# A helical minibinder on the loops of a ferredoxin

Let us begin with a tryptophan. It was the only one in our target, a 2Fe-2S ferredoxin-type domain-containing protein from Burkholderiales, and its broad ring sat in a site made almost entirely of loops, among serines, cysteines and arginines.

Here was the target: MSGGDDSAAPLAAGPFEALVEPGGFRFAAPATQGLVKSAQLAGVRLPSSCRNGTCRACLCKLVSGRIAYPIEWPGLSADEKAEGFILPCVAQPRSDVVIDAPAARPLTA

And here was the starting design, a minibinder of 94 residues: NKKIELILNEIDLMIADAKNIFDEELKKTKSKKKRKRTLKLKKRNLKYLKINREYKKEELEEYKNDPSFLDEEYELMRRARRDMRRFLRKYLKQ

Backbone model:
């Protein structure tokens, strides 16, 4: 039994890596935290307003990976979810993710 | 700050739009079960949009001297309001 086997790490627990295209921003994204907040803590501003899944200002596409919502009703239709649309303000990662959010920008110090 | 007030007004308009769309759907809805669900969604949506207004006011004050940010936020909120109107009208028909 190898003591250095990283495949035994708790993959579902994270933290995962989020990549934002096309800007190329990368940040640590814990499974228990929405992508907008994880980005903010890493100095990346994603489009957002309400941060509670209602106003849809954060709406973008999930290019790869998996997410879940901790709230009963996000402001997304079943068709939108099937097409890969997400609300990053309330979407929690369940894997490494790539999102298409061209309006992402660095936070100014 | 005039741009901040314009952005907050877009949120006020978003709240009014949501209220009107839910109220129009409630006038059309005959099913007691669907009416109860629609009322629950109305209350939840309006509550969360109002909370957003208060948070956004504080956030925008941090950027009061950044006109390019405020211009981008204004356009974001205008697009979000149009999108939310279209979404709610479609979603509530289901």
């Amino acid at each position: 039994m190898s003591g250095g086997d990283d495949s035994a790490a708790p993959l579902a627990a994270g933290p995962f890596e989020a990549l934002v295209e096309p800007g190329g921003f990368r940040f640590a994204a814990p499974a228990t935290q929405g992508l907008v907040k994880s980005a903010q803590l890493a100095g990346v501003r994603l489009p957002s307003s309400c941060r509670n899944g209602t106003c849809r200002a954060c709406l973008c596409k999930l290019v790869s990976g998996r997410i879940a919502y901790p709230i009963e009703w996000p402001g997304l239709s079943a068709d939108e979810k099937a097409e890969g649309f997400i609300l990053p303000c309330v979407a929690q990662p369940r894997s490494d993710v790539v999102i298409d959010a061209p309006a992402a920008r660095p936070l100014t110090a | 700050n005039k741009k901040i007030e314009l952005i907050l007004n877009e949120i006020d308009l978003m709240i009014a739009d949501a209220k009107n769309i839910f109220d129009e759907e409630l006038k059309k809805t005959k099913s007691k079960k669907k009416r109860k669900r629609t009322l629950k969604l109305k209350k939840r949506n309006l509550k969360y949009l109002k909370i957003n207004r208060e948070y956004k006011k504080e956030e925008l004050e941090e950027y009061k001297n950044d006109p390019s940010f405020l211009d981008e936020e204004y356009e974001l909120m205008r697009r979000a309001r149009r999108d939310m109107r279209r979404f709610l009208r479609k979603y509530l028909k289901q």

Every structure was predicted, and every verdict on binding was computed from those models, not measured.

The binder's second helix ran from that tryptophan, target Trp73, along the loop spanning target Ser48 to Cys55. Its third helix reached from target Arg45 and Arg105 across to Arg56, while the first helix rested Met14 against target Cys55. In each trial, a script made one or more replacements in the best design so far, which we will call the reference.

## Around target Trp73 and Thr54

We start with p.Asn45Asp/p.Tyr48Asn, on the second helix. Binder Asn45 had rested against target Thr54 and Trp73. Binder Tyr48 had touched target Asn52 and Thr54, with a hydrogen bond from its backbone to that asparagine.

The pair ranked higher and became the reference. Binder Asn48 kept the tyrosine's contacts and added a hydrogen bond to target Thr54. Binder Asp45 touched only that threonine, and binder Arg37 now met target Trp73. Small polar side chains may have suited the threonine's hydroxyl, though this trial could not divide the credit.

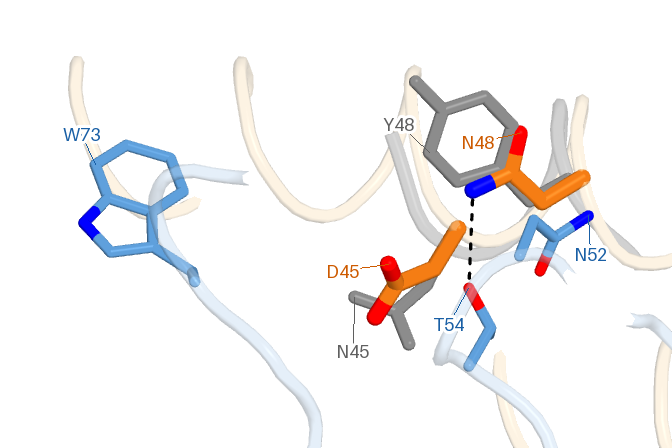
Binder p.Asn45Asp/p.Tyr48Asn, with old side chains in gray, new ones in orange, and target Asn52, Thr54 and Trp73 in blue. These views use one predicted model apiece and draw its polar contacts as dashes; the discussion ignores those that don't recur across predictions.

A turn back along the helix, p.Leu41Phe replaced a leucine that lay against target Trp73. This design ranked lower. The phenylalanine reached target Glu72 as well as Trp73, but binder Lys40 and Arg44 stopped packing against the tryptophan, and binder Glu59 lost its salt bridge to target Arg51. The larger ring probably displaced its own neighbors.

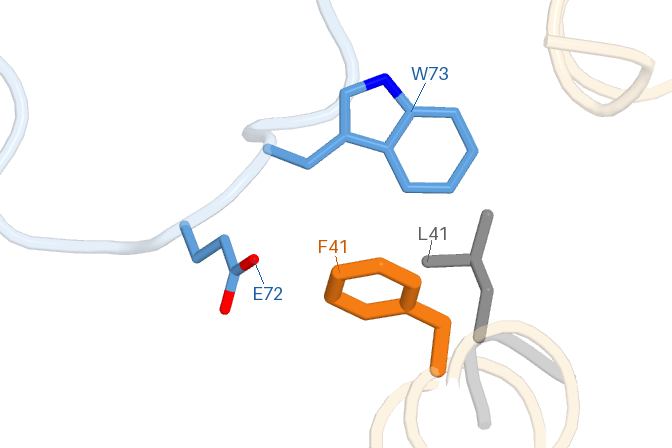
Binder p.Leu41Phe beside target Glu72 and Trp73.

## The patch from target Gly75 to Ser77

Now cross to the third helix, where binder Phe87 lay on target Arg56, Gly75, Leu76 and Ser77. With p.Phe87His, the ranking came out lower. Histidine held most of the patch but let go of target Ser77, and the bridge from binder Glu59 to target Arg51 again disappeared. A smaller, more polar ring seemed to cover this surface less well.

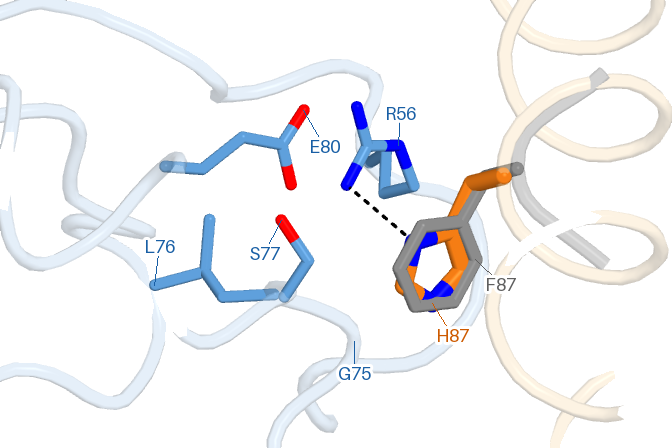
Binder p.Phe87His among target Arg56, Gly75, Leu76, Ser77 and Glu80.

Next, p.Arg44Ile/p.Phe87Leu changed the same phenylalanine along with binder Arg44, which had leaned on target Trp73 and hydrogen-bonded to its backbone. The variant ranked far lower, and its position on the target could not be predicted reliably. An isoleucine side chain cannot donate a hydrogen bond, and leucine has no flat aromatic face. Either loss, or both, might have been responsible.

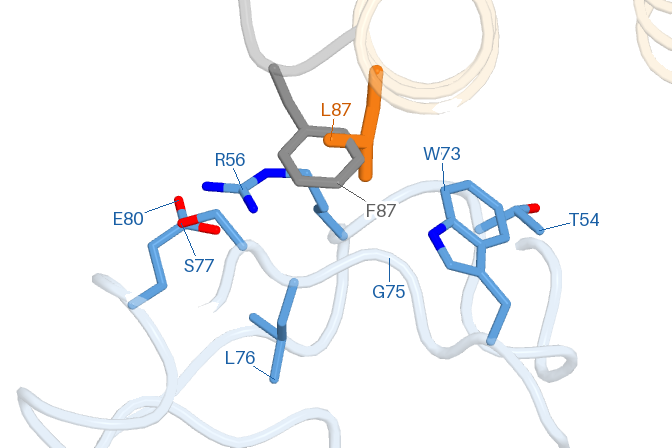
Binder p.Phe87Leu with target Thr54, Arg56, Trp73 and Gly75 to Ser77.

In p.Asn52Asp/p.Phe87Tyr, the ring changed together with binder Asn52, a second-helix residue that touched target Ser49 and Cys50 and hydrogen-bonded to the serine and to the cysteine's backbone. This design ranked about level with the reference and was not carried forward. Aspartate reproduced the asparagine's contacts, while tyrosine covered the whole patch and added a hydrogen bond to the backbone of target Leu76. Both largely preserved the original shape, which may be why the pair was tolerated.

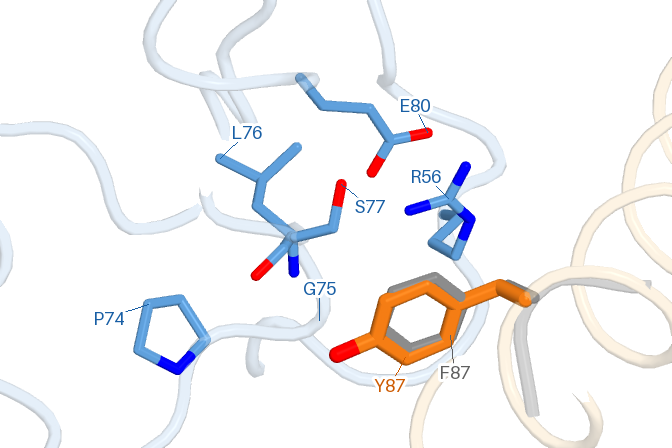
Binder p.Phe87Tyr against target Arg56, Pro74 to Ser77, and Glu80.

## Target Ser49, Arg56 and Arg45

Binder Met77, on the third helix, touched target Ser49 until p.Met77Tyr replaced it. That single replacement ranked far lower and left no trustworthy arrangement of the complex to inspect. One reading is that a flexible methionine fitted a space where a wide, rigid ring could not.

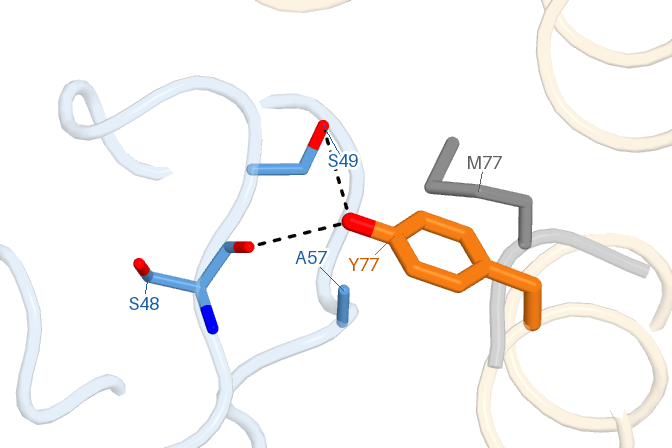
Binder p.Met77Tyr near target Ser48, Ser49 and Ala57.

Farther along, p.Asp83Asn exchanged an acid for its amide, at a residue that formed a salt bridge with target Arg56. The result ranked far lower. Asparagine merely grazed target Arg56 and Leu59. Binder Arg37 and Lys40 also came away from target Trp73, and binder Asn48 lost its backbone hydrogen bond to target Asn52. Notice that the side chain's size hardly changed, which suggests that its charge had helped hold the wider interface in place.

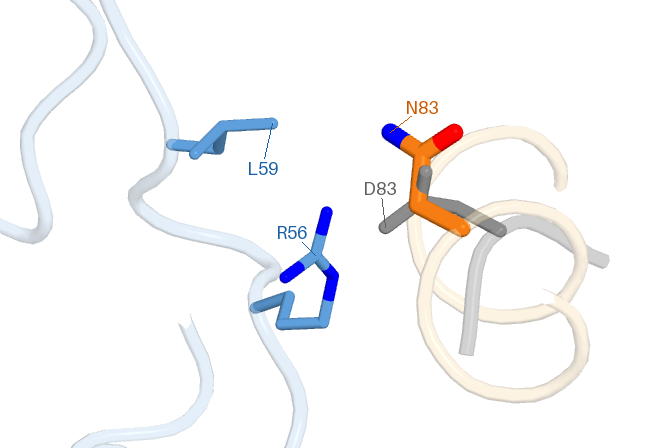
Binder p.Asp83Asn with target Arg56 and Leu59.

Then came p.Lys56Phe/p.Phe69Ile, spanning the second and third helices. Binder Lys56 had touched target Ser49 and sat close to the like charge of target Arg45, on which binder Phe69 rested. Far lower was where this pair ranked, with no dependable placement of the binder. Any relief from charge repulsion was perhaps outweighed by a bulky ring beside the serine, or by the loss of the ring against the arginine.

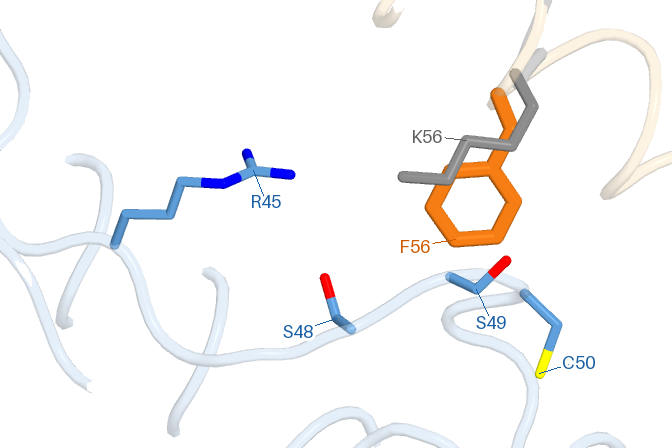
Binder p.Lys56Phe, overlaid on the reference pose, with target Arg45, Ser48, Ser49 and Cys50.

## Along the target's cysteine loop

Back at binder position 48, p.Asn48Met removed the asparagine that touched and hydrogen-bonded to target Asn52 and Thr54. It ranked lower. Methionine kept only the packing against target Asn52. Other contacts shifted both ways: binder Asp45, for example, gained a hydrogen bond to target Thr54, while binder Leu49 left target Cys55 and binder Asn52 lost its bond to target Ser49. The short amide apparently seated the helix on this loop better than a nonpolar chain did.

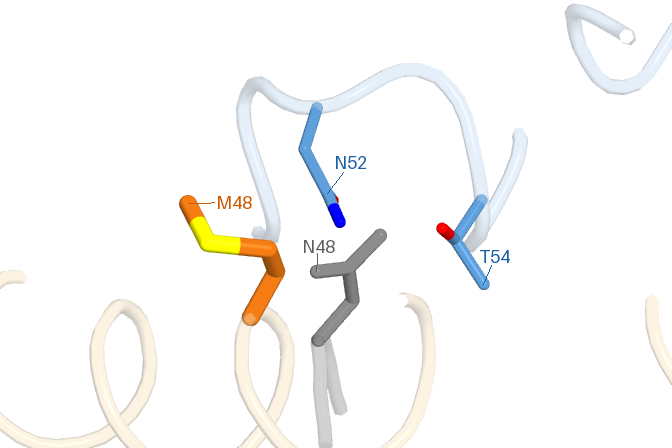
Binder p.Asn48Met beside target Asn52 and Thr54.

The trial of p.Asn52Leu/p.Tyr55Thr altered the binder asparagine bonded to target Ser49 and Cys50, plus a tyrosine that contacted target Arg51. Together they ranked far lower. Leucine lay against target Ser49, Cys50 and Cys55 without hydrogen bonds, and threonine found no lasting partner. Binder Asn48, Glu59 and Met77 lost contacts too. The cost could have come from lost polar bonding, from shorter reach toward the arginine, or from both.

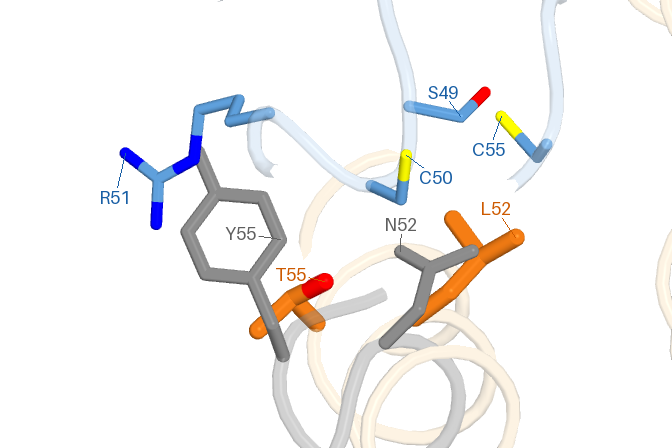
Binder p.Asn52Leu/p.Tyr55Thr with target Ser49, Cys50, Arg51 and Cys55.

Consider now a charge reversal on the second helix, p.Glu59Lys, where the glutamate had formed salt bridges with target Arg45 and Arg51. The design ranked higher and took over as the reference.

The lysine itself made no persistent contact. However, binder Glu72 gained a salt bridge to target Arg45, and binder Lys56 no longer sat close to that arginine. Binder Asn52 gave up its bond to the backbone of target Cys50. The benefit was plausibly indirect, a better arrangement of charges around target Arg45, and it shows that a salt bridge in a model need not be worth keeping.

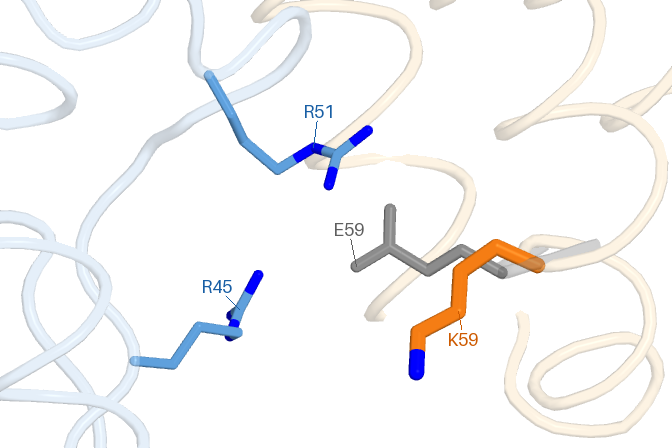
Binder p.Glu59Lys with target Arg45 and Arg51.

On this new background, p.Tyr55His/p.Ala80Lys changed the tyrosine lying on target Arg51 and a third-helix alanine facing target Ala57. The ranking was far lower, and the prediction did not settle on a credible complex. Alanine against alanine implies a close approach, so a long, charged lysine may have found no room, although the histidine could also have contributed.

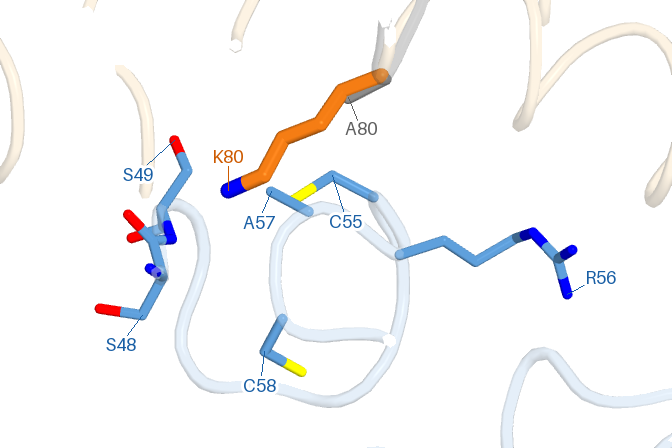
Binder p.Ala80Lys, overlaid on the reference pose, with target Ser48, Ser49 and Cys55 to Cys58.

By now binder Asn52 hydrogen-bonded to target Ser49 and touched target Cys50. Shortening it with p.Asn52Ser gave a design that ranked lower. Serine kept the cysteine contact but lost the hydrogen bond, and binder Lys56 also parted from target Ser49. The new side chain was polar, but presumably too short.

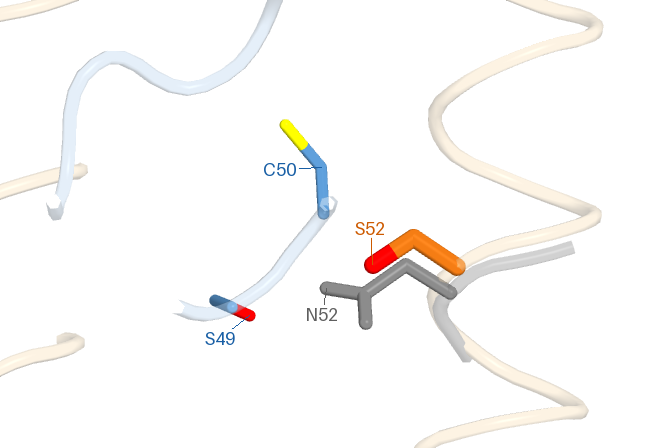
Binder p.Asn52Ser next to target Ser49 and Cys50.

Over on the first helix, p.Ala18Met lengthened a residue with no regular contact on the target. The rank was essentially unchanged, so the alanine stayed. Methionine just brushed target Thr54. Binder Arg44 gained a hydrogen bond to the backbone of target Glu72, while the binder's own Glu72 lost its bridge to target Arg105. Such a glancing contact probably had little to offer.

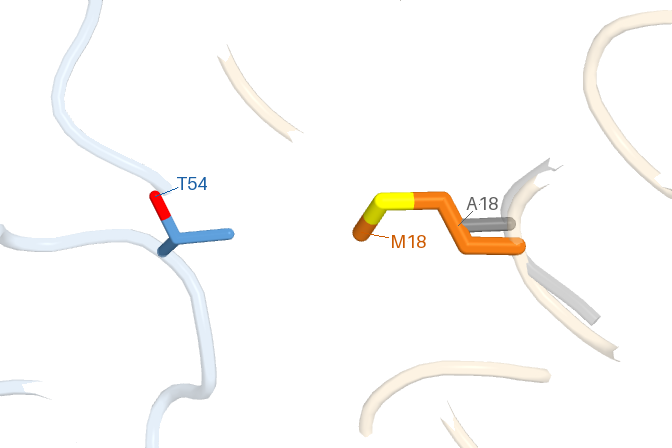
Binder p.Ala18Met near target Thr54.

With p.Asn52Glu, a longer, acidic side chain took the place of the binder asparagine facing target Ser49 and Cys50. This one ranked far lower. Yet glutamate touched both residues and hydrogen-bonded to the serine and to the cysteine's backbone, so the contacts did not explain the result. Since aspartate had been tolerated earlier, extra length seemed a likelier cause than charge alone.

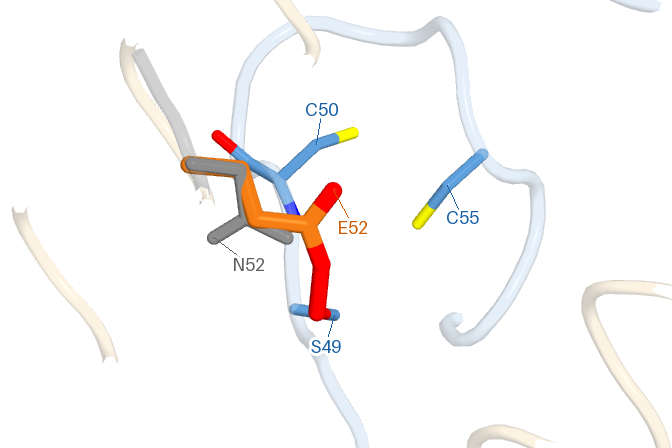
Binder p.Asn52Glu with target Ser49, Cys50 and Cys55.

The pair p.Ile51Glu/p.Asn52Asp changed that same asparagine and its neighbor, binder Ile51, which had no stable contact with the target. It ranked about even, leaving the reference in place. Binder Glu51 likewise found no partner, while Asp52 touched target Ser49 and Cys50 and hydrogen-bonded to both. Matching asparagine's length again appeared to suit this polar site.

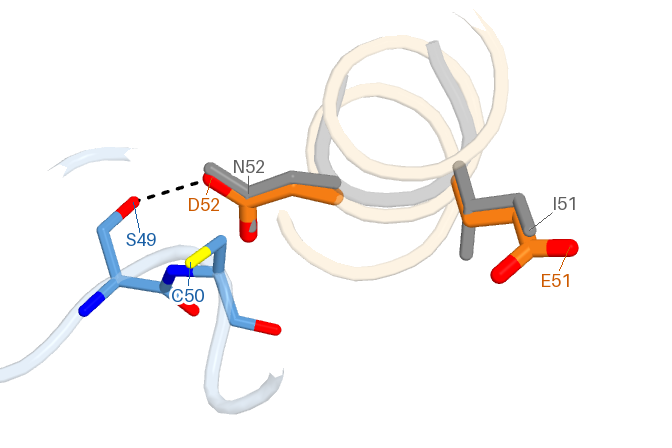
Binder p.Ile51Glu/p.Asn52Asp with target Ser49 and Cys50.

## The backbone of target Leu76

The combination p.Asn52Asp/p.Phe87Tyr then returned, this time with binder Lys59 present. The asparagine had faced target Ser49 and Cys50, and the phenylalanine target Arg56 and Gly75 to Ser77. Ranking neither clearly higher nor lower, the pair was set aside. Aspartate kept the bond to the serine, and tyrosine bonded to the backbone of target Leu76. Binder Lys56 gained a hydrogen bond to target Ser49, but binder Glu72 lost its bridge to target Arg105, so gains and losses may have balanced.

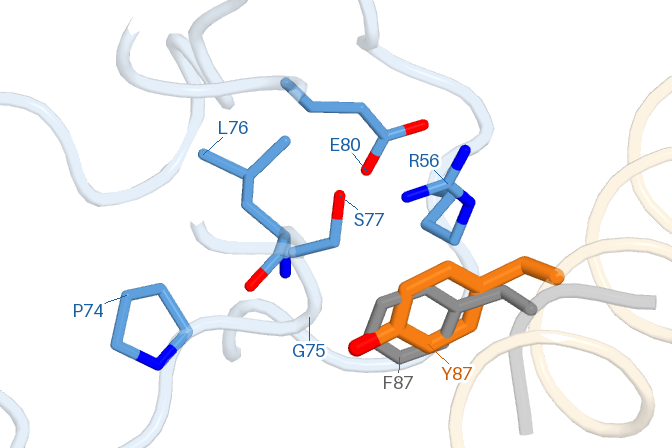
Binder p.Phe87Tyr among target Arg56, Pro74 to Ser77, and Glu80.

In p.Ile51Glu/p.Phe87Tyr, the binder isoleucine without a partner changed alongside the phenylalanine on that same patch. The design ranked much the same as the reference and was not kept. Glutamate made no lasting contact, and tyrosine retained the ring's packing while again bonding to the backbone of target Leu76. The ring seemed to do the work, perhaps because the hydroxyl only traded a bond to water for one to the target.

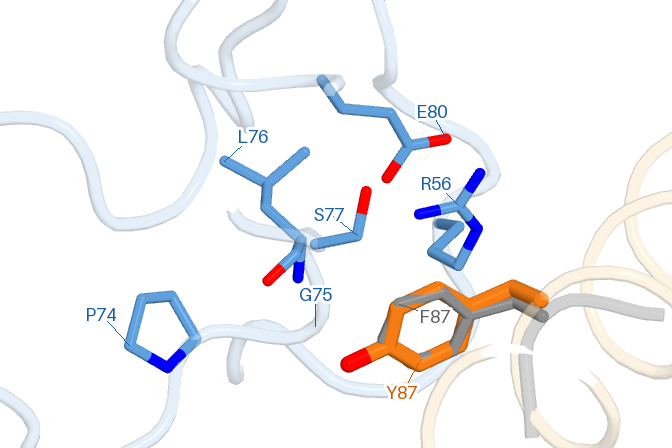
Binder p.Phe87Tyr beside target Leu76, with target Arg56, Gly75 and Ser77 nearby.

## The interface as a whole

The best design overall carried p.Asn45Asp/p.Tyr48Asn/p.Glu59Lys. It ranked far higher than the starting design, and its interface was predicted with confidence.

Its sequence was: NKKIELILNEIDLMIADAKNIFDEELKKTKSKKKRKRTLKLKKRDLKNLKINREYKKEKLEEYKNDPSFLDEEYELMRRARRDMRRFLRKYLKQ

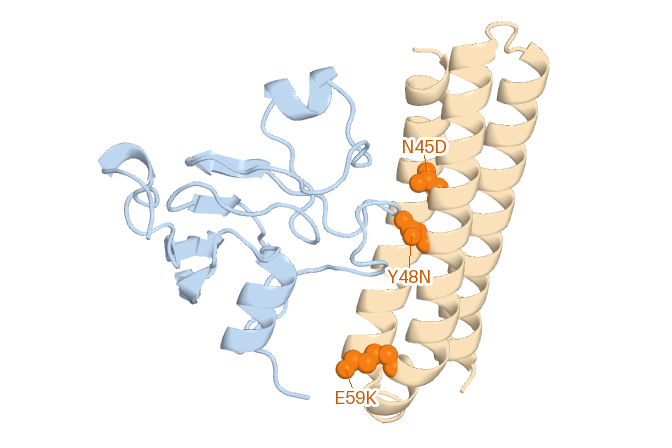
The final complex, with the target in pale blue, the binder in pale orange, and side chains that differ from the start as orange spheres.

So what did this target want from a binder? Along its cysteine loop, the predictions favored short polar side chains of closely matched length. That meant asparagine at binder position 48, accompanied by Asp45, against target Thr54, and asparagine or aspartate at binder position 52, against target Ser49 and Cys50. Methionine at 48 and serine or glutamate at 52 were the choices to avoid.

On the third helix, the predictions favored a negative charge at binder position 83, facing target Arg56, and phenylalanine or tyrosine over histidine at 87. Acids were not preferred beside every arginine, however. With binder Glu72 and Glu73 available to pair with target Arg45, lysine ranked higher than glutamate at binder position 59.

Finally, the predictions favored keeping binder Leu41 and Met77 over putting aromatic rings there. Binder Arg44, Tyr55, Lys56, Phe69 and Ala80 were changed only in pairs, so their separate roles remained uncertain, but all those pairs ranked far lower. For predicted binding, the safer course was to keep an arginine on target Trp73, aromatic rings on target Arg45 and Arg51, and a small side chain opposite target Ala57.